The target is an N-acetyltransferase from Leuconostoc, or possibly one domain of it. The site spans several strands, their adjoining loops and a helical stretch, with charged side chains set among hydrophobic ones.

Target sequence: MDFQHEPGRYFLEADGKRLAEITYTTINDGQTYAINSTIVDPALRGQGVAAALLDAVVDEARANGMTVHPICSYARKAFFNQPDKYQEIQYKP

Starting antibody Fv: VH: QVQLVQSGAEVKKPGASVKVSCKAFGYAFTFHFMHWVRQAPGQGLEWVGWILPEYGETNYAQKFQGRVTMTRDTSISTAYMELSRLRSDDTAVYYCARPKEFDFAFDIWGQGTMVTVSS VL: DIQMTQSPSSVSASVGDRVTIACRASESISYLLNWYQQRPGKAPQLLIYAANNLHSGVPSRFSGSGSGTDFTLTINSLQPEDFATYYCQQYNNQLYTFGGGTKLEIK

Folding the sequences together gives this model.
């Protein structure tokens, strides 16, 4: 899935409509991405879009040697349900 | 069944504090934000803030910054909102509410707690 | 800050009528808008999420439309139980702003 990217967000937009978006901010002196919100248009649900958005942020964090702090409900559930995938990158305050 | 049950009505004098509780049933309390929304008599809905029970992290509307404190006790699936230095215009029904994932729509509401501030 | 303006502030209508309620945002919020019904003395209840999606258990006579700045809630065949106040709520940029409400009175 090819998401558009700006600092602090990955998104999918068509004809001015925000179809999907994940937003994140930098915390912990530049060492951690805090994932603040995930939005998916109801018409796109059940197609793995939210998981792909999360993967994009996590992959960027990993490539930069950073950790991830899941704030939004989707990210927190994903981290909880897949500890083998996320435990080593999860920020521990 | 999913529900939020709030503590009973309170009558307070100006300058006092009030602490309202909201007990969650039927869902994973720590995975969901808990929001607080108030409604003064005859008025509309006003967002007060949220708490993230897993971490205890909070975010307050600017109007309430410095006067509101939100806490929780995850062992009993209960969120709390404390409002200090009460004024007569804090008289309102205070609701707790849970947002839906993705839509941030409040799909579950507590029954409301009337807080009356009068001399 | 995003301002939400509802109109009308109140409306009287008869059972069976079609009623429309408008909500306007001070800036574009895409489709990021929800609608609630509040009956007297009760907590609000979710009706419509993401502009036009009917919440589970809500009768099909309710519908939502709009995007950007202008949104509408429609009740196509007003029933006595629809006597209530209706609120829109935006959630763009993690802000949660409610409209001022529209009181629906049954004649």
């Amino acid at each position: 899935m090819d998401f558009q990217h700006e600092p602090g967000r990955y998104f999918l937009e068509a004809d001015g409509k925000r179809l999907a978006e994940i937003t994140y901010t930098t915390i912990n002196d530049g060492q951690t991405y805090a994932i603040n919100s995930t939005i998916v248009d109801p018409a796109l649900r059940g197609q793995g879009v939210a998981a792909a958005l999360l993967d994009a942020v996590v992959d960027e964090a990993r490539a930069n040697g950073m950790t991830v702090h899941p704030i939004c409900s989707y990210a927190r559930k994903a981290f909880f349900n897949q500890p083998d995938k996320y435990q080593e990158i999860q920020y521990k305050p | 069944q999913v529900q939020l049950v709030q503590s009973g009505a309170e009558v307070k004098k100006p300058g006092a504090s009030v602490k309202v509780s909201c007990k969650a049933f039927g869902y994973a309390f720590t995975f969901h934000f808990m929001h607080w929304v108030r409604q003064a008599p005859g008025q509309g809905l006003e967002w007060v803030g949220w708490i993230l029970p897993e971490y205890g992290e909070t975010n307050y509307a600017q109007k309430f910054q410095g006067r509101v404190t939100m806490t929780r006790d995850t062992s009993i699936s209960t969120a709390y909102m404390e409002l200090s230095r009460l004024r007569s215009d804090d008289t309102a029904v205070y609701y707790c509410a849970r947002p839906k994932e993705f839509d941030f729509a409040f799909d579950i509401w507590g029954q409301g707690t009337m807080v009356t501030v009068s001399s | 800050d995003i301002q939400m303006t509802q109109s009308p502030s109140s409306v009287s209508a008869s059972v069976g009528d079609r009623v429309t309620i408008a909500c306007r945002a001070s800036e574009s919020i895409s489709y990021l808008l929800n609608w609630y019904q509040q009956r007297p003395g009760k907590a609000p209840q979710l009706l419509i999420y993401a502009a036009n999606n009917l919440h589970s258990g809500v009768p099909s006579r309710f519908s939502g439309s709009g995007s950007g700045t202008d949104f509408t809630l429609t009740i196509n065949s007003l029933q006595p139980e629809d006597f209530a106040t209706y609120y829109c709520q935006q959630y763009n940029n993690q802000l949660y702003t409610f409209g001022g409400g529209t009181k629906l009175e049954i004649k």

All structures and binding outcomes here come from computational prediction, and none is measured. Binder residues are labelled heavy or light, and all others belong to the target. Numbering is sequential along each chain.

Round 1 tests heavy F104->Y in CDR-H3, and the variant is predicted to bind more tightly than the starting design. The phenylalanine rests against target I39, whereas the tyrosine hydrogen-bonds to the backbone of T38. The added hydroxyl probably helps by giving this strand a polar partner. The variant becomes the baseline, the best design so far, on which further substitutions are made and judged.

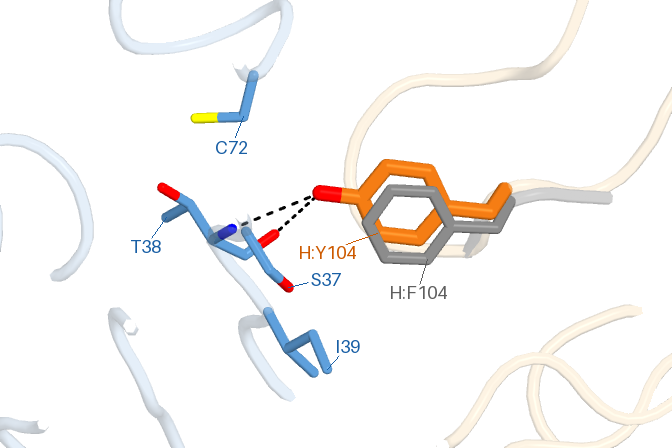
Heavy F104->Y beside target S37, T38, I39 and C72, with the old side chain in gray, the new one in orange and target residues in blue. The close-ups each come from a single predicted structure, whose polar contacts are dashed; the text follows the consensus of the predictions, so the two can differ.

Round 2, light Y31->F + light N92->D, is predicted to bind more weakly and is dropped. In CDR-L1, light Y31 hydrogen-bonds to the backbone of target R18 and D41, while phenylalanine only lies against these residues and L19. In CDR-L3, light D92 turns a hydrogen bond with R18 into a salt bridge, but sits near the like charge of E21.

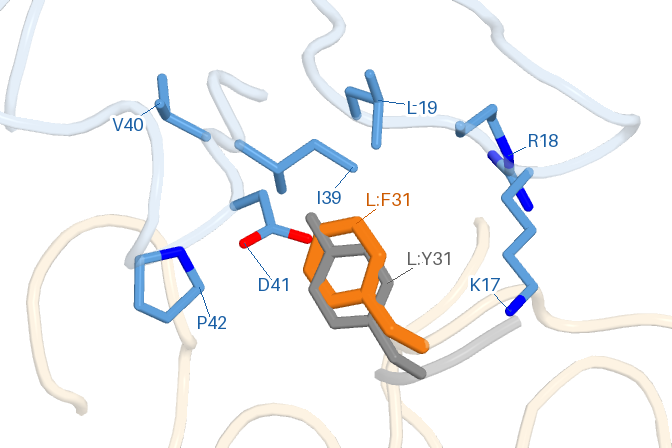
Light Y31->F among target R18, L19 and D41.

Round 3 takes light Y31->F alone, and predicted binding is again weaker, so the baseline stands. The ring contacts target L19, I39, V40 and D41, but its hydrogen bonds are gone, as is the one from heavy Y104 to T38. Phenylalanine's packing apparently does not repay the missing hydroxyl.

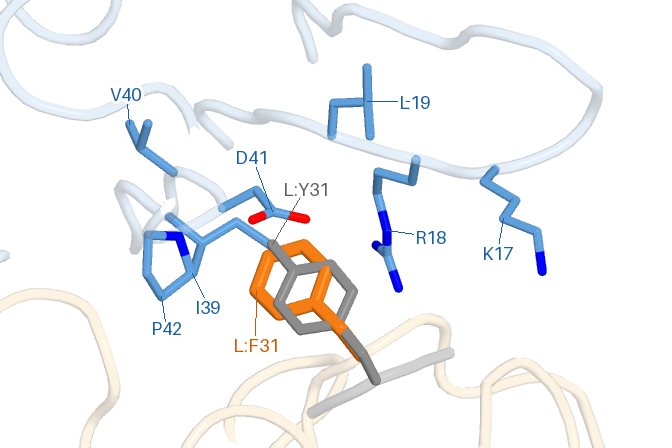
Light Y31->F with target L19, I39, V40 and D41.

Round 4 combines heavy H32->Y + heavy Y104->F + light Y31->F, and the result is predicted to bind far more weakly. Either residue at heavy 32 only grazes target S73 and R76. Heavy F104 trades the T38 hydrogen bond for contact with S37, and light F31 again lacks the tyrosine's bonds. Removing both hydroxyls may explain the drop, though the heavy 32 substitution could contribute. None is kept.

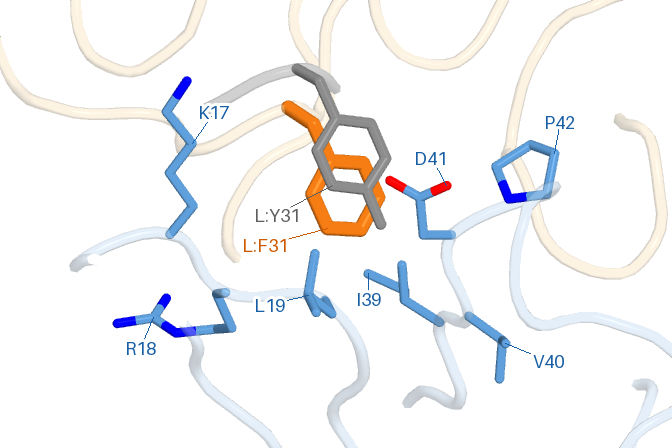
Light Y31->F near target R18, I39 and D41.

With heavy Y104->H + light Y31->W + light N92->D, round 5 is predicted to bind more tightly and becomes the baseline. Light W31 gives up the tyrosine's hydrogen bonds but spreads across target L19, I39, V40, D41 and P42. Light D92 forms a salt bridge with R18, still close to E21, and light S30 gains a hydrogen bond to R18. Heavy H104 has no lasting partner, and some heavy-chain contacts with I71, R76 and F80 disappear. The broad indole and the bonds to R18 plausibly outweigh these losses, but no single substitution can be credited.

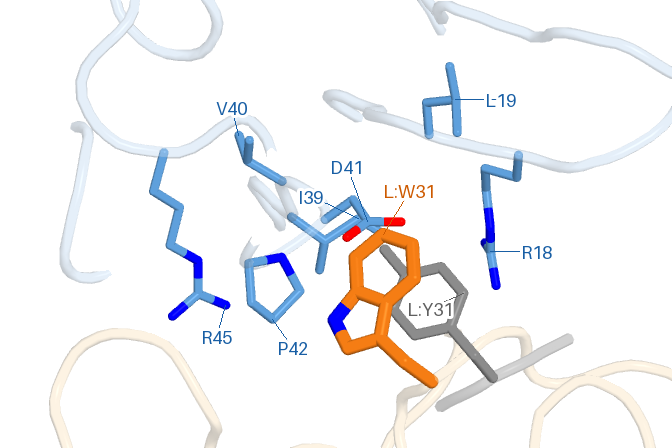
Light Y31->W with target L19, I39, V40, D41 and P42.

Round 6 introduces light W31->F + light N52->D and is predicted to bind far more weakly, so neither carries forward. In the baseline, light W31 covers the patch around target I39, while light N52 in CDR-L2 makes no consistent contact. The variant cannot be placed reliably on the target, leaving no new contacts to interpret.

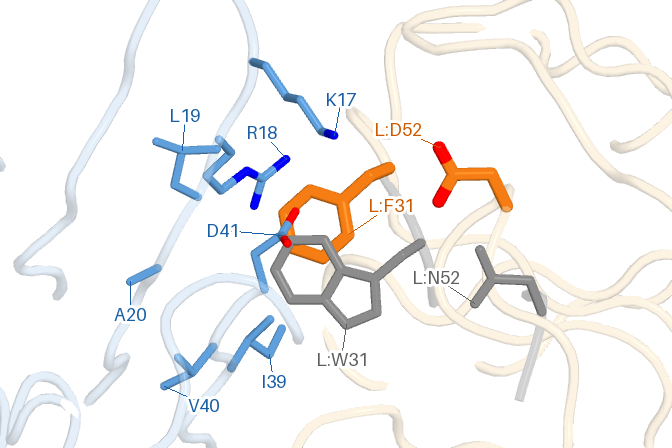
Light W31->F + light N52->D, drawn with target R18, L19, I39 and D41.

In round 7, heavy E54->Y in CDR-H2 weakens predicted binding and is set aside. The glutamate forms a salt bridge with target R76, whereas the tyrosine finds no stable partner. Contacts gained elsewhere with P42, I71 and S73 seem not to make up for the charge pair.

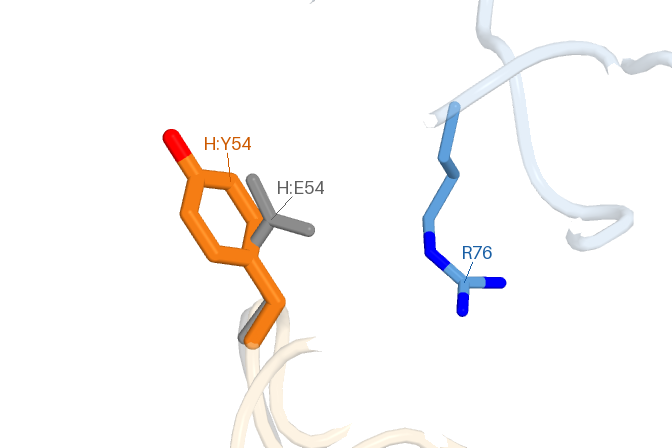
Heavy E54->Y beside target R76.

Round 8, heavy Y55->R, is predicted to bind much more weakly, and the tyrosine stays. Both side chains lie against target H69, and the arginine also reaches P93, while heavy F31 shifts from K77 to F80. These contacts hardly explain so large a drop. Losing the ring or adding positive charge near R76 may be responsible.

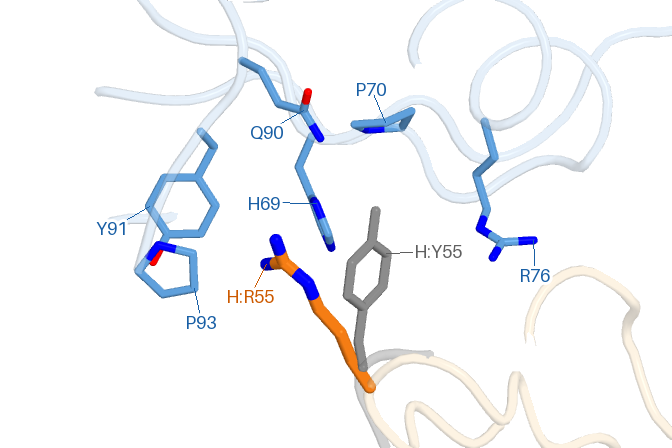
Heavy Y55->R among target H69, P70, R76 and P93.

Round 9 pairs heavy T30->V + light L32->H, and predicted binding is far weaker. Heavy 30 loses its slight touch on target R76. Light 32 leaves I39 to hydrogen-bond with E21, and the binder shifts. Heavy D103 gains bonds to S73, but heavy E101 loses its salt bridge with K77 and heavy F102 leaves Y74. A polar replacement for the leucine may drive this rearrangement, although it is not tested alone. The baseline is unchanged.

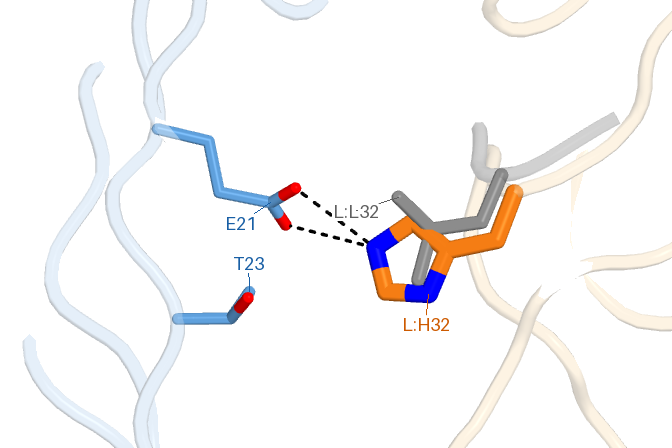
Light L32->H near target E21 and T23, with the old binder laid onto the new pose.

Round 10 makes heavy E54->D, which is predicted to bind more weakly and is not kept. The salt bridge with target R76 survives, and other heavy-chain contacts with I71, R76 and F80 return, so the contacts do not account for the result. Together with round 7, it suggests that both charge and reach matter here.

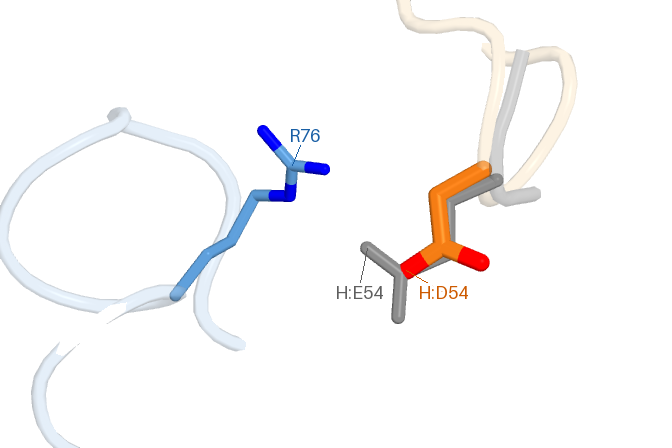
Heavy E54->D beside target R76.

The round 11 variant, heavy F31->I + heavy F33->M + light D92->G, is predicted to bind more weakly. In CDR-H1, heavy I31 keeps a backbone hydrogen bond to target R76 but leans on F80 instead of R76 and K77. Heavy M33 only brushes I71, where the ring sat snugly. Light G92 replaces the R18 salt bridge with a backbone hydrogen bond. Any of these could be costly, and all are dropped.

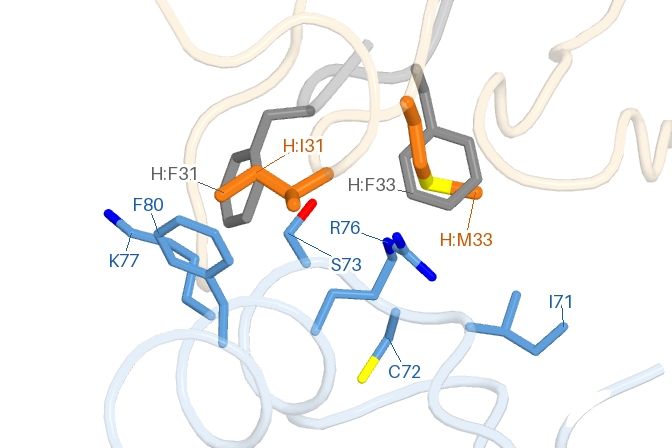
Heavy F31->I + heavy F33->M with target I71, S73, R76, K77 and F80.

For round 12, heavy E101->T + light L32->M, the prediction is much weaker binding, and the baseline holds. Heavy T101 contacts target S73 and Y74 but cannot form the glutamate's salt bridge with K77. Light M32 meets I39 as the leucine does, making the lost charge pair the likelier cause, though the two effects are not separated.

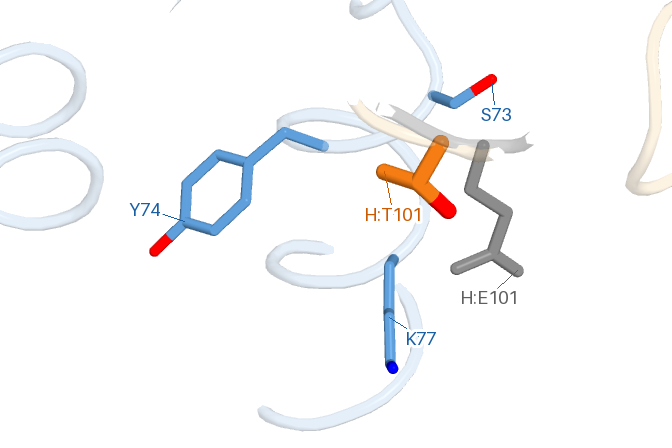
Heavy E101->T near target S73, Y74 and K77.

Round 13 tries heavy E57->Y + light W31->F + light N52->D and is predicted to bind far more weakly. Heavy Y57 retains a hydrogen bond to target H69 and adds packing against H69 and I71. Light F31 covers much of the tryptophan's patch but misses P42, light D52 stays unengaged, and light S30 loses its bond to R18. The light pair shared with round 6 is the probable liability. Nothing carries forward.

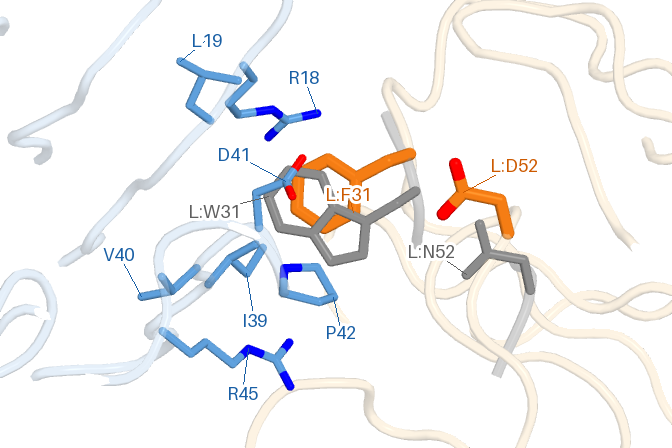
Light W31->F + light N52->D, drawn with target R18, L19, I39, D41 and P42.

In round 14, light I29->Q weakens predicted binding and is discarded. Both side chains merely skim target R18, but light S30 loses its hydrogen bond there and light W31 loses V40 and D41, despite some heavy-chain gains. The isoleucine may act indirectly, holding CDR-L1 in shape.

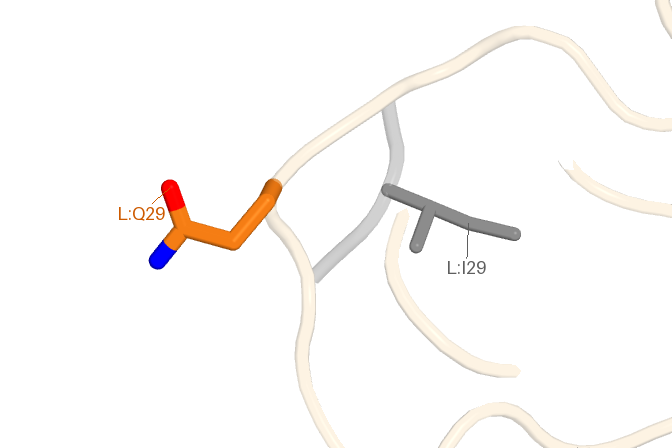
Light I29->Q, with the old binder laid onto the new pose and no target residue near enough to draw.

Round 15, heavy E57->M + heavy H104->Y, is predicted to bind more tightly and becomes the baseline. Heavy M57 exchanges a hydrogen bond with target H69 for hydrophobic contact with I71. Heavy Y104 lightly touches T38, I39 and C72, without the hydrogen bond of round 1. Heavy Y55 also gains contact with I71 and a hydrogen bond to the P70 backbone. A closer fit around I71 may be the benefit, but either substitution could underlie it.

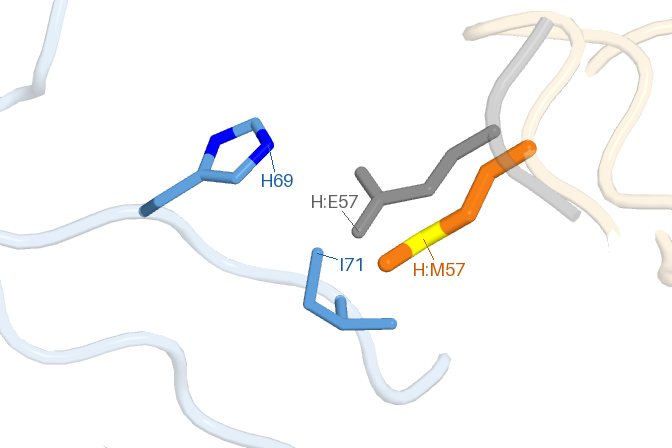
Heavy E57->M beside target H69 and I71.

The round 15 design is the best overall and is predicted to bind far more tightly than the start. It carries heavy E57->M + heavy F104->Y + light Y31->W + light N92->D.

Final sequence: VH: QVQLVQSGAEVKKPGASVKVSCKAFGYAFTFHFMHWVRQAPGQGLEWVGWILPEYGMTNYAQKFQGRVTMTRDTSISTAYMELSRLRSDDTAVYYCARPKEFDYAFDIWGQGTMVTVSS VL: DIQMTQSPSSVSASVGDRVTIACRASESISWLLNWYQQRPGKAPQLLIYAANNLHSGVPSRFSGSGSGTDFTLTINSLQPEDFATYYCQQYDNQLYTFGGGTKLEIK

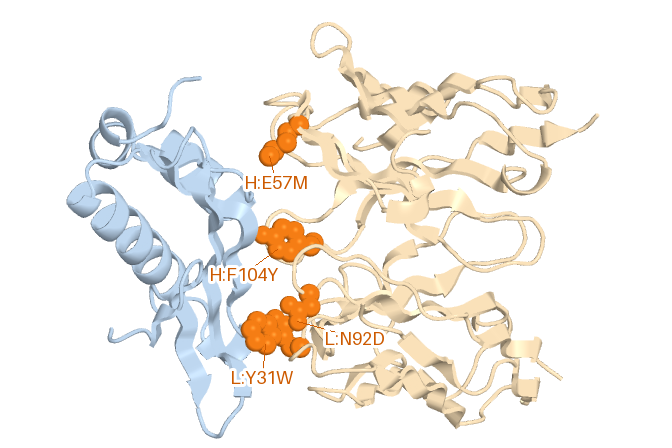
The final complex, with the target in pale blue, the binder in pale orange and side chains that differ from the start as orange spheres.

Against this target, the predictions favor acidic side chains facing the basic residues: heavy E54 at R76, heavy E101 at K77, heavy D103 at R45 and light D92 at R18. They also favor aromatic and hydrophobic cover, with heavy F33, Y55 and M57 around I71, heavy F31 and F102 on the helix, light L32 on I39, and light W31 across L19 and I39 to P42. Tyrosine is preferred to phenylalanine at heavy 104. Many of these choices are tested only in combination, and heavy F102 and D103 are never varied. The predictions disfavor phenylalanine at light 31, arginine at heavy 55, aspartate or tyrosine at heavy 54 and glutamine at light 29, along with, less certainly, histidine at light 32 and threonine at heavy 101.